Researcher: Which surface does the binder cover? The target is a DUF1876 domain-containing protein from Actinomadura.

Target: MKKRGAKAVETKQWSVDIYINEHGDDTGVRAVLTSSTSTKVEGFGHARRHPRDRNVPEIGDELAVGRALIDLGARLVRMADLDMEAVTRQR

Starting minibinder: NIEFFGKLGGLPSLRASIPFSEEQKKFLKEFSKILDEIVEKYRKIFPEADIFYFIDPENGEAQIFVRSPDLKKAEEYLKQIEKEFEEAIKKV

In silico complex, binder last:
């Protein structure tokens, strides 16, 4: 069998760690994306529930986590846009 | 240590990070109660803003956020929140 040249398929793995603070009627979330290059990107989200609602913390957690992930995604896209602008200016 | 954190939902965000000493890391629950009181006070003063925090035990810090279209007021109030919190945690 012949070995092929490099890079028939290139794969990378990124991970997101999610940290949740629950305090009173507030839930705060920090989402941390770690790339293969050690660069970390953060996103933050929060949710507030009405004091009269039954204590169902999962609803606040889901909202806050979702918002943190959206924030993280928006930050990633913005970083990519800025990187493309930097390359264009070097031309 | 206030920085622009970007725009979430079209609103600019400012972030302050307040590090804890090693001794202070034992009192994160008390710090959360202090921040709850401070944040609620400023939510009443600045109701158009979205104000929240995250206490990070791994990195030993609190991060406080103010989202508002009025960045000048957001910075002013975030500085006051930071100062009040720093003073309050010294007493713990």
């Amino acid at each position: 069998m012949k070995k092929r040249g490099a890079k028939a398929v290139e794969t990378k793995q990124w991970s997101v760690d999610i940290y949740i603070n629950e305090h009173g009627d507030d839930t705060g979330v920090r989402a941390v994306l770690t790339s293969s290059t050690s660069t970390k990107v953060e996103g933050f989200g929060h949710a507030r529930r009405h004091p009269r609602d039954r204590n169902v913390p999962e609803i606040g957690d889901e909202l806050a986590v979702g918002r943190a992930l959206i924030d993280l995604g928006a930050r990633l896209v913005r970083m990519a846009d800025l990187d493309m602008e930097a390359v264009t200016r070097q031309r | 240590n206030i920085e622009f954190f970007g725009k979430l939902g079209g609103l600019p965000s400012l972030r302050a990070s307040i590090p804890f000493s090693e001794e202070q890391k034992k009192f994160l629950k008390e710090f959360s109660k202090i921040l709850d009181e401070i944040v609620e006070k400023y939510r009443k003063i600045f109701p158009e803003a979205d104000i929240f925090y995250f206490i990070d035990p791994e990195n030993g810090e609190a991060q406080i956020f103010v989202r508002s279209p009025d960045l000048k007021k957001a910075e002013e109030y975030l500085k006051q929140i930071e100062k009040e919190f720093e003073e309050a945690i010294k007493k713990v």

Modeller: Mainly a sheet face, with the target's Tyr19, Asn21, His23, Arg30, Phe44 and His46, plus Asp71 and Arg75 on a helix. Every structure and binding outcome here is a computational prediction, with nothing measured.

Researcher: Take D50H with F54Q in the binder's third strand. Asp50 hydrogen-bonds to the target's His46, and Phe54 lies against its Tyr19, Gly28, Arg30 and Phe44. Does predicted binding drop?

Modeller: Yes, sharply, and no reliable pose emerges. Losing the broadly packed ring is a plausible cause, though His50 may contribute.

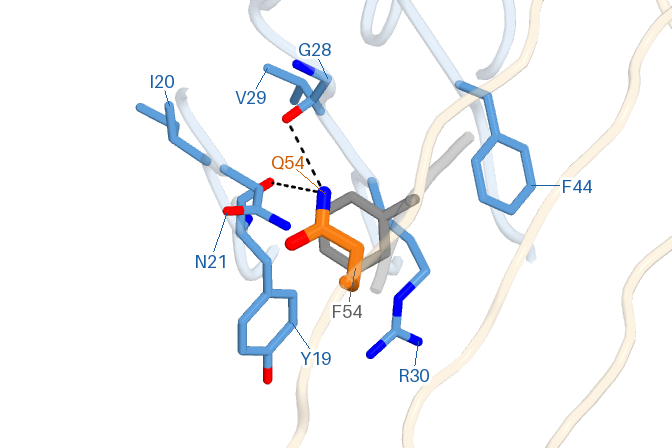
F54Q near the target's Tyr19, Arg30 and Phe44, with the old side chain gray, the new orange and target residues blue. Each close-up shows one of several predicted models, with close polar atoms joined by dashes; only those that persist from model to model count as bonds in the text.

Researcher: Do D50E and D56W make the modelled association less stable? Asp50 bonds to the target's His46, and Asp56 forms a salt bridge with its Arg30.

Modeller: No, it becomes more stable, and this design becomes the baseline. Glu50 pairs with the target's Arg48, while Trp56 covers its Tyr19, Asn21, Gly28, Val29 and Arg30. The large ring probably buries more surface, since glycine leaves room. The pose also shifts, bringing the binder's Phe54 onto the target's His23.

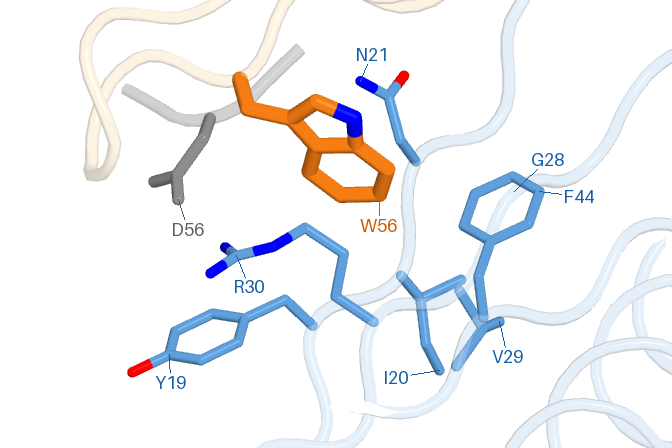
D56W beside the target's Tyr19, Gly28 and Arg30.

Researcher: Describe the change in predicted affinity from F54W, N59S and Q63H. Phe54 now spans the target's Asn21, His23, Gly28, Phe44 and His46. Loop residue Asn59 rests on its Arg30, and Gln63 grazes its Phe44.

Modeller: It falls. Trp54 hydrogen-bonds to the backbone of the target's Asn21 but leaves its His23, and the other two make only glancing contacts. Tryptophan may fit less well, but it isn't tested alone.

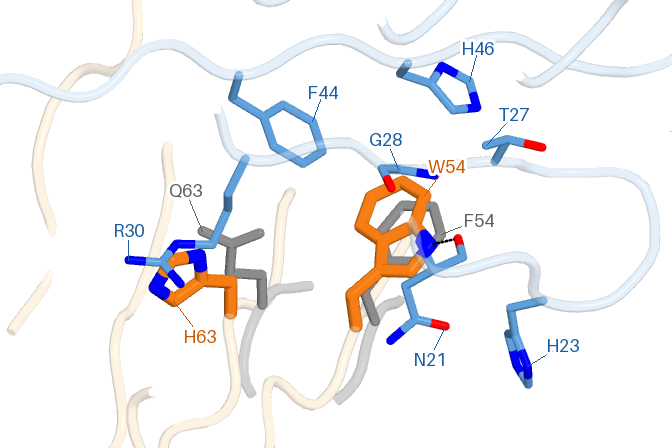
F54W and Q63H with the target's Asn21, His23 and Phe44.

Researcher: Judge L8E with D36L. Leu8 sits against the target's His46, and Asp36, in a helix, skims its His23. Is binding predicted to drop?

Modeller: No, it holds steady, and the baseline stays. Glu8 reaches the target's Arg67, while Leu36 has no lasting contact. Both positions seem peripheral.

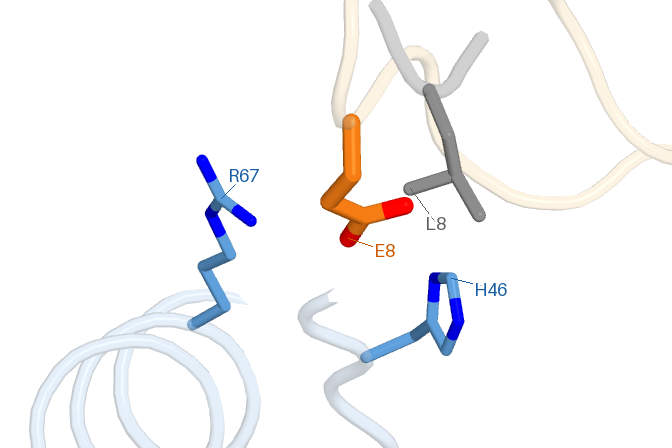
L8E near the target's His46 and Arg67.

Researcher: Is the computed complex less stable with R15F and Q63I? Arg15 lies near the target's like-charged Arg75, and Gln63 only brushes its Phe44.

Modeller: Yes, much less, with no dependable pose. Those sparse original contacts don't explain so large a loss.

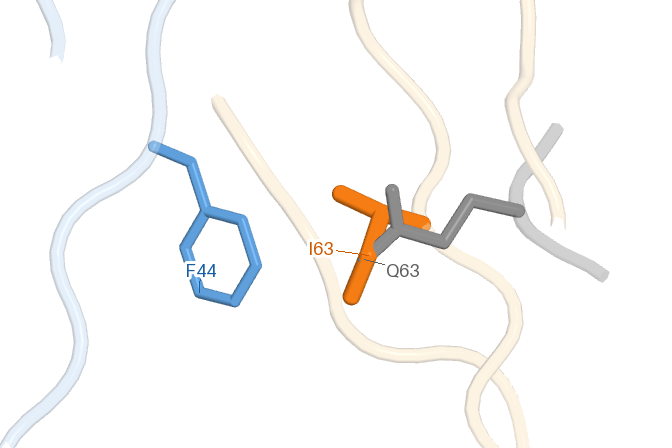
Q63I beside the target's Phe44.

Researcher: How does predicted affinity respond to S32H and E50Y? Ser32 has no regular partner, and Glu50 pairs with the target's Arg48.

Modeller: It is about the same, so neither is kept. His32 grazes the target's His23. Tyr50 packs against and hydrogen-bonds to its Asp26 and Arg48, perhaps compensating for the salt bridge.

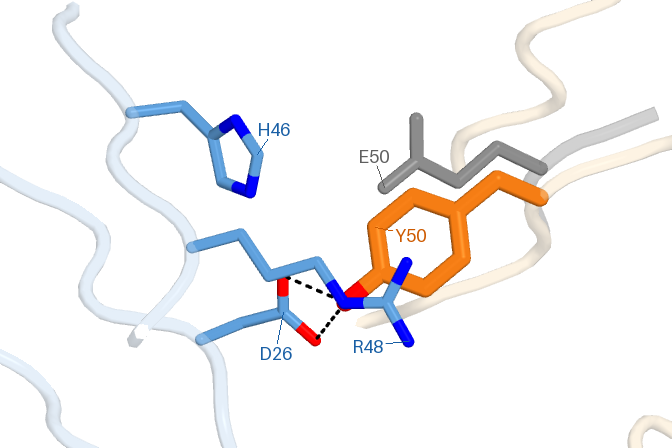
E50Y with the target's Asp26 and Arg48.

Researcher: Consider F5R with Y53S. Phe5, in the first strand, contacts the target's Phe44, and Tyr53 rests on and hydrogen-bonds to its His23. Does modelled binding drop?

Modeller: No, it climbs, and both join the baseline. Arg5 forms a salt bridge with the target's Asp71, despite its Arg75 nearby. Ser53 hardly reaches the target's His23, but the binder's Asp36 now bonds to it. The new polar pairings may outweigh the lost aromatic packing.

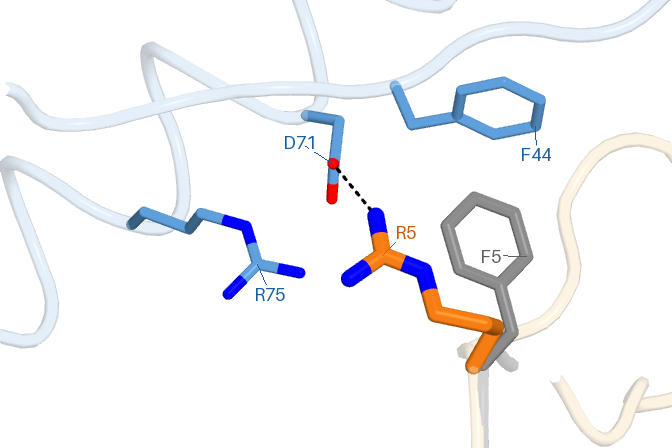
F5R among the target's Phe44, Asp71 and Arg75.

Researcher: Do F65Y and R67A destabilize the predicted association? In the binder's fourth strand, Phe65 meets the target's Phe44, and Arg67 hydrogen-bonds to its His46.

Modeller: No, stability is about the same, and the baseline stands. Tyr65 keeps the ring contact and Ala67 has no steady partner, so that hydrogen bond looks dispensable.

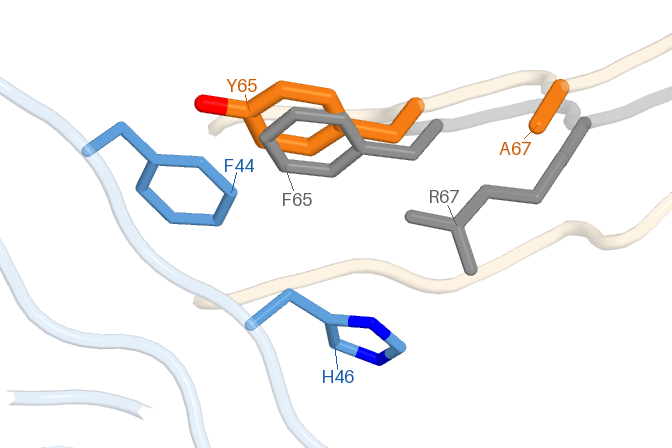
F65Y and R67A opposite the target's Phe44 and His46.

Researcher: What happens to predicted affinity with L8E, E50D and Q63Y? Leu8 now has no steady contact, Glu50 pairs with the target's Arg48 but sits near its Asp26, and Gln63 skims its Phe44.

Modeller: It rises, and all three enter the baseline. Tyr63 lies against the target's Arg30 and Phe44 and hydrogen-bonds to its Glu42, which also pairs with the binder's Arg15. The shorter Asp50 keeps the salt bridge without the nearby like charge. Either could help, while Glu8 finds no consistent partner.

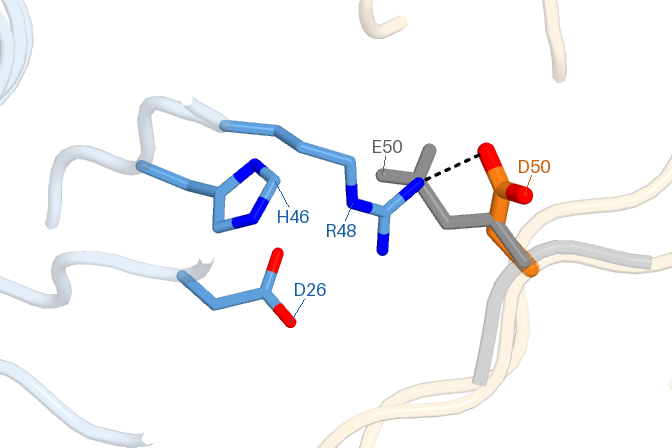
E50D near the target's Asp26 and Arg48.

Researcher: Judge E3D, D50Y and I55L. Glu3 and Asp50 form salt bridges with the target's Arg75 and Arg48 respectively, and Ile55 bonds through its backbone to the target's Asn21. Does predicted binding drop?

Modeller: Yes, steeply. Leu55 keeps the backbone bond, but both bridges go, and Tyr50 turns to the target's His46. The pose shifts, pulling the binder's Phe52 and Phe54 off the target's Asp26. Tyrosine at 50 is tolerated in the earlier design, so the combination may be responsible.

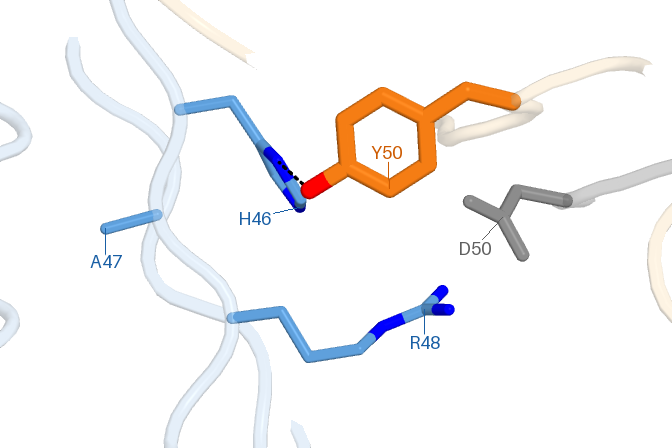
D50Y beside the target's His46 and Arg48.

Researcher: Is the modelled association less stable with F52E and S53A? Phe52 covers the target's Asp26 and His46, and Ser53 just reaches its His23.

Modeller: Yes, far less. Glu52 hydrogen-bonds to the target's His46, and Ala53 loses touch. The binder's Asp50 loses its salt bridge, and its Phe54 loses some packing. An acid probably substitutes poorly for a ring beside the target's Asp26.

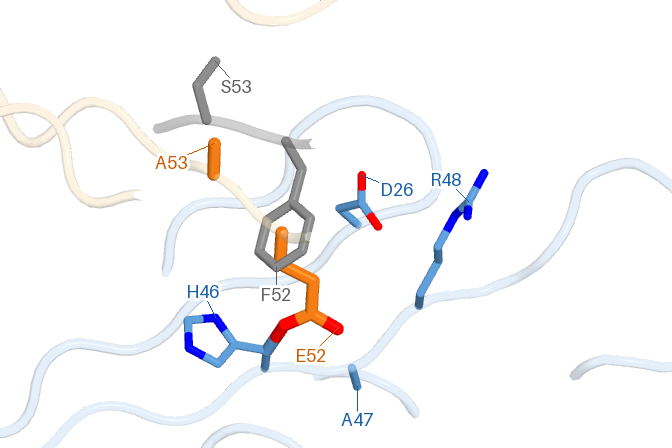
F52E and S53A near the target's Asp26, His46 and Arg48.

Researcher: Describe predicted affinity after D36N and E58F. Asp36 hydrogen-bonds to the target's His23, while loop residue Glu58 touches its Tyr19 and pairs with its Arg30.

Modeller: It falls. Asn36 keeps the hydrogen bond and Phe58 the tyrosine contact, but the salt bridge goes, as does the one from the binder's Arg15. Those losses are the likely cost.

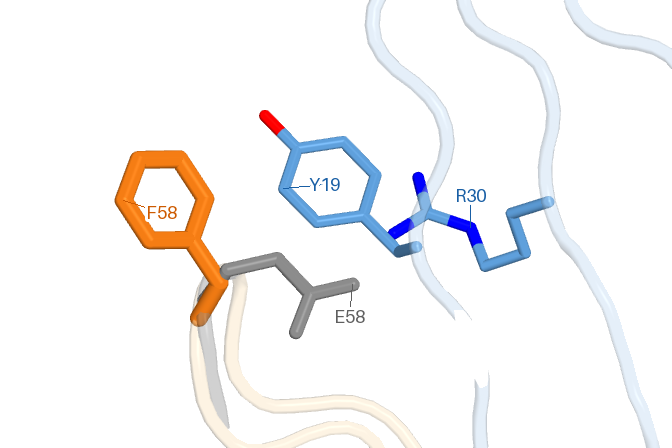
E58F with the target's Tyr19 and Arg30.

Researcher: Take F54E, W56D and R67W. Phe54 and Trp56 cover the target's sheet around Gly28 and Phe44, and the binder's Arg67 leans on the target's His46. Does computed binding drop?

Modeller: Yes, heavily, leaving no credible pose. Replacing both central rings with acids probably removes essential packing.

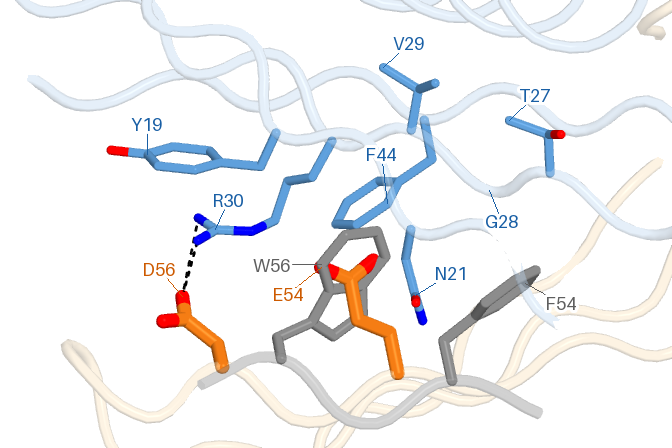
F54E and W56D over the target's Tyr19, Gly28 and Phe44.

Researcher: Do F54E and W56D alone, replacing those same sheet-covering rings, destabilize the predicted complex?

Modeller: Yes, severely, again without a reliable pose. The pair is sufficient without R67W.

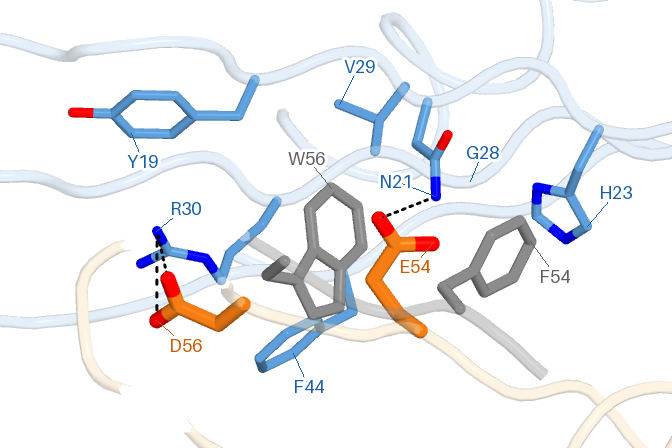
F54E and W56D near the target's Asn21, Arg30 and Phe44.

Researcher: How does predicted affinity change with R15E and F54E? Arg15 pairs with the target's Glu42, and Phe54 stretches from its Asn21 to its His46.

Modeller: It falls a long way. Glu15 only brushes the target's Phe44, and Glu54 retains just its Gly28 and His46. Trp56 apparently cannot offset losing both a salt bridge and the neighbouring ring.

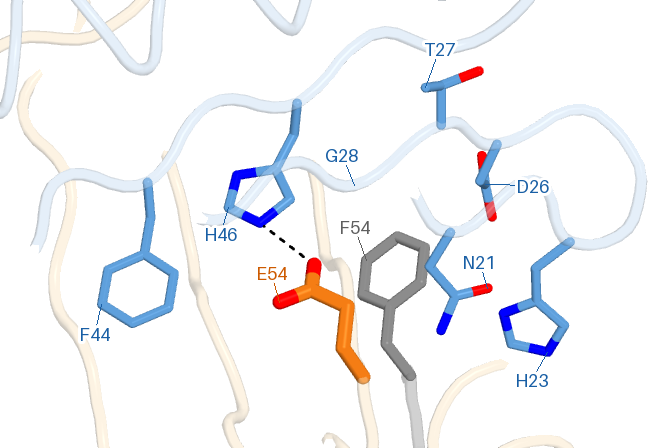
F54E among the target's Asn21, Gly28 and His46.

Researcher: Judge E58K with Y63R. Glu58 contacts the target's Tyr19 and Arg30, and Tyr63 its Arg30, Glu42 and Phe44. Does predicted binding drop?

Modeller: Yes, it drops. Lys58 hydrogen-bonds to the target's Tyr19 and Arg63 pairs with its Glu42. However, the target's Arg30 loses an acidic partner and gains a positive neighbour, which probably outweighs those additions.

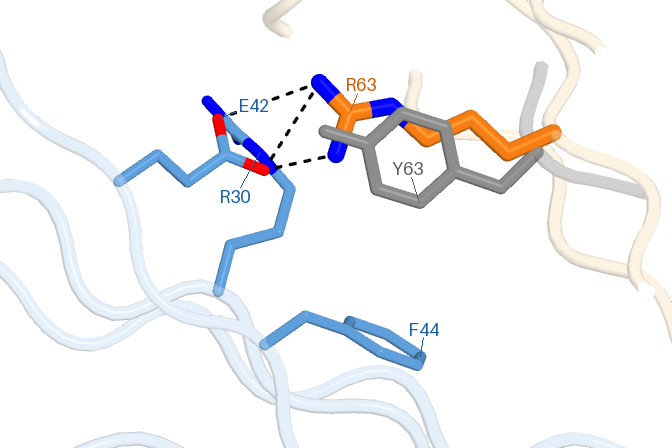
Y63R with the target's Arg30, Glu42 and Phe44.

Researcher: Which design is best overall?

Modeller: The baseline carrying F5R, L8E, Y53S, D56W and Q63Y, with position 50 back to aspartate. It has a confidently modelled interface and far better predicted binding than the start.

Final sequence: NIEFRGKEGGLPSLRASIPFSEEQKKFLKEFSKILDEIVEKYRKIFPEADIFSFIWPENGEAYIFVRSPDLKKAEEYLKQIEKEFEEAIKKV

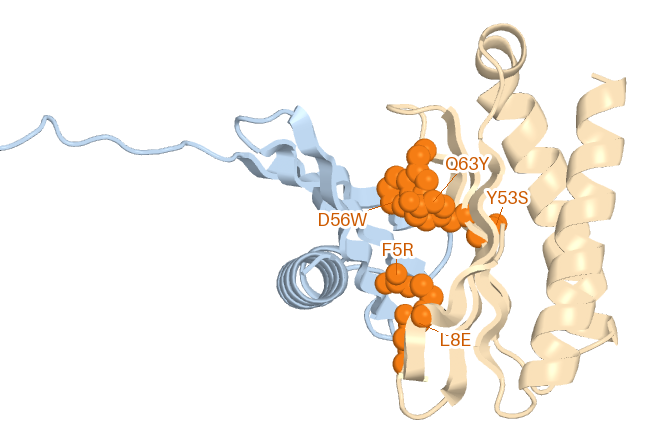
The final complex, with the target pale blue, the binder pale orange and side chains differing from the start as orange spheres.

Researcher: What does this target want from a binder?

Modeller: The predictions favor aromatic side chains across the sheet: the binder's Phe52, Phe54 and Trp56 along its third strand, and Tyr63 and a ring at 65 against the target's Phe44. The binder's Ile55 adds a backbone hydrogen bond to the target's Asn21.

Around that core, they favor complementary charges. The binder's Glu3, Asp50 and Glu58 meet the target's Arg75, Arg48 and Arg30, while its Arg5 and Arg15 meet the target's Asp71 and Glu42. Binder positions 8, 32 and 36 appear more forgiving.

They disfavor acids in place of the central rings, added positive charge beside the target's Arg30, and replacing the binder's Arg15. Since the mutations come in groups, these preferences for individual positions remain inferences.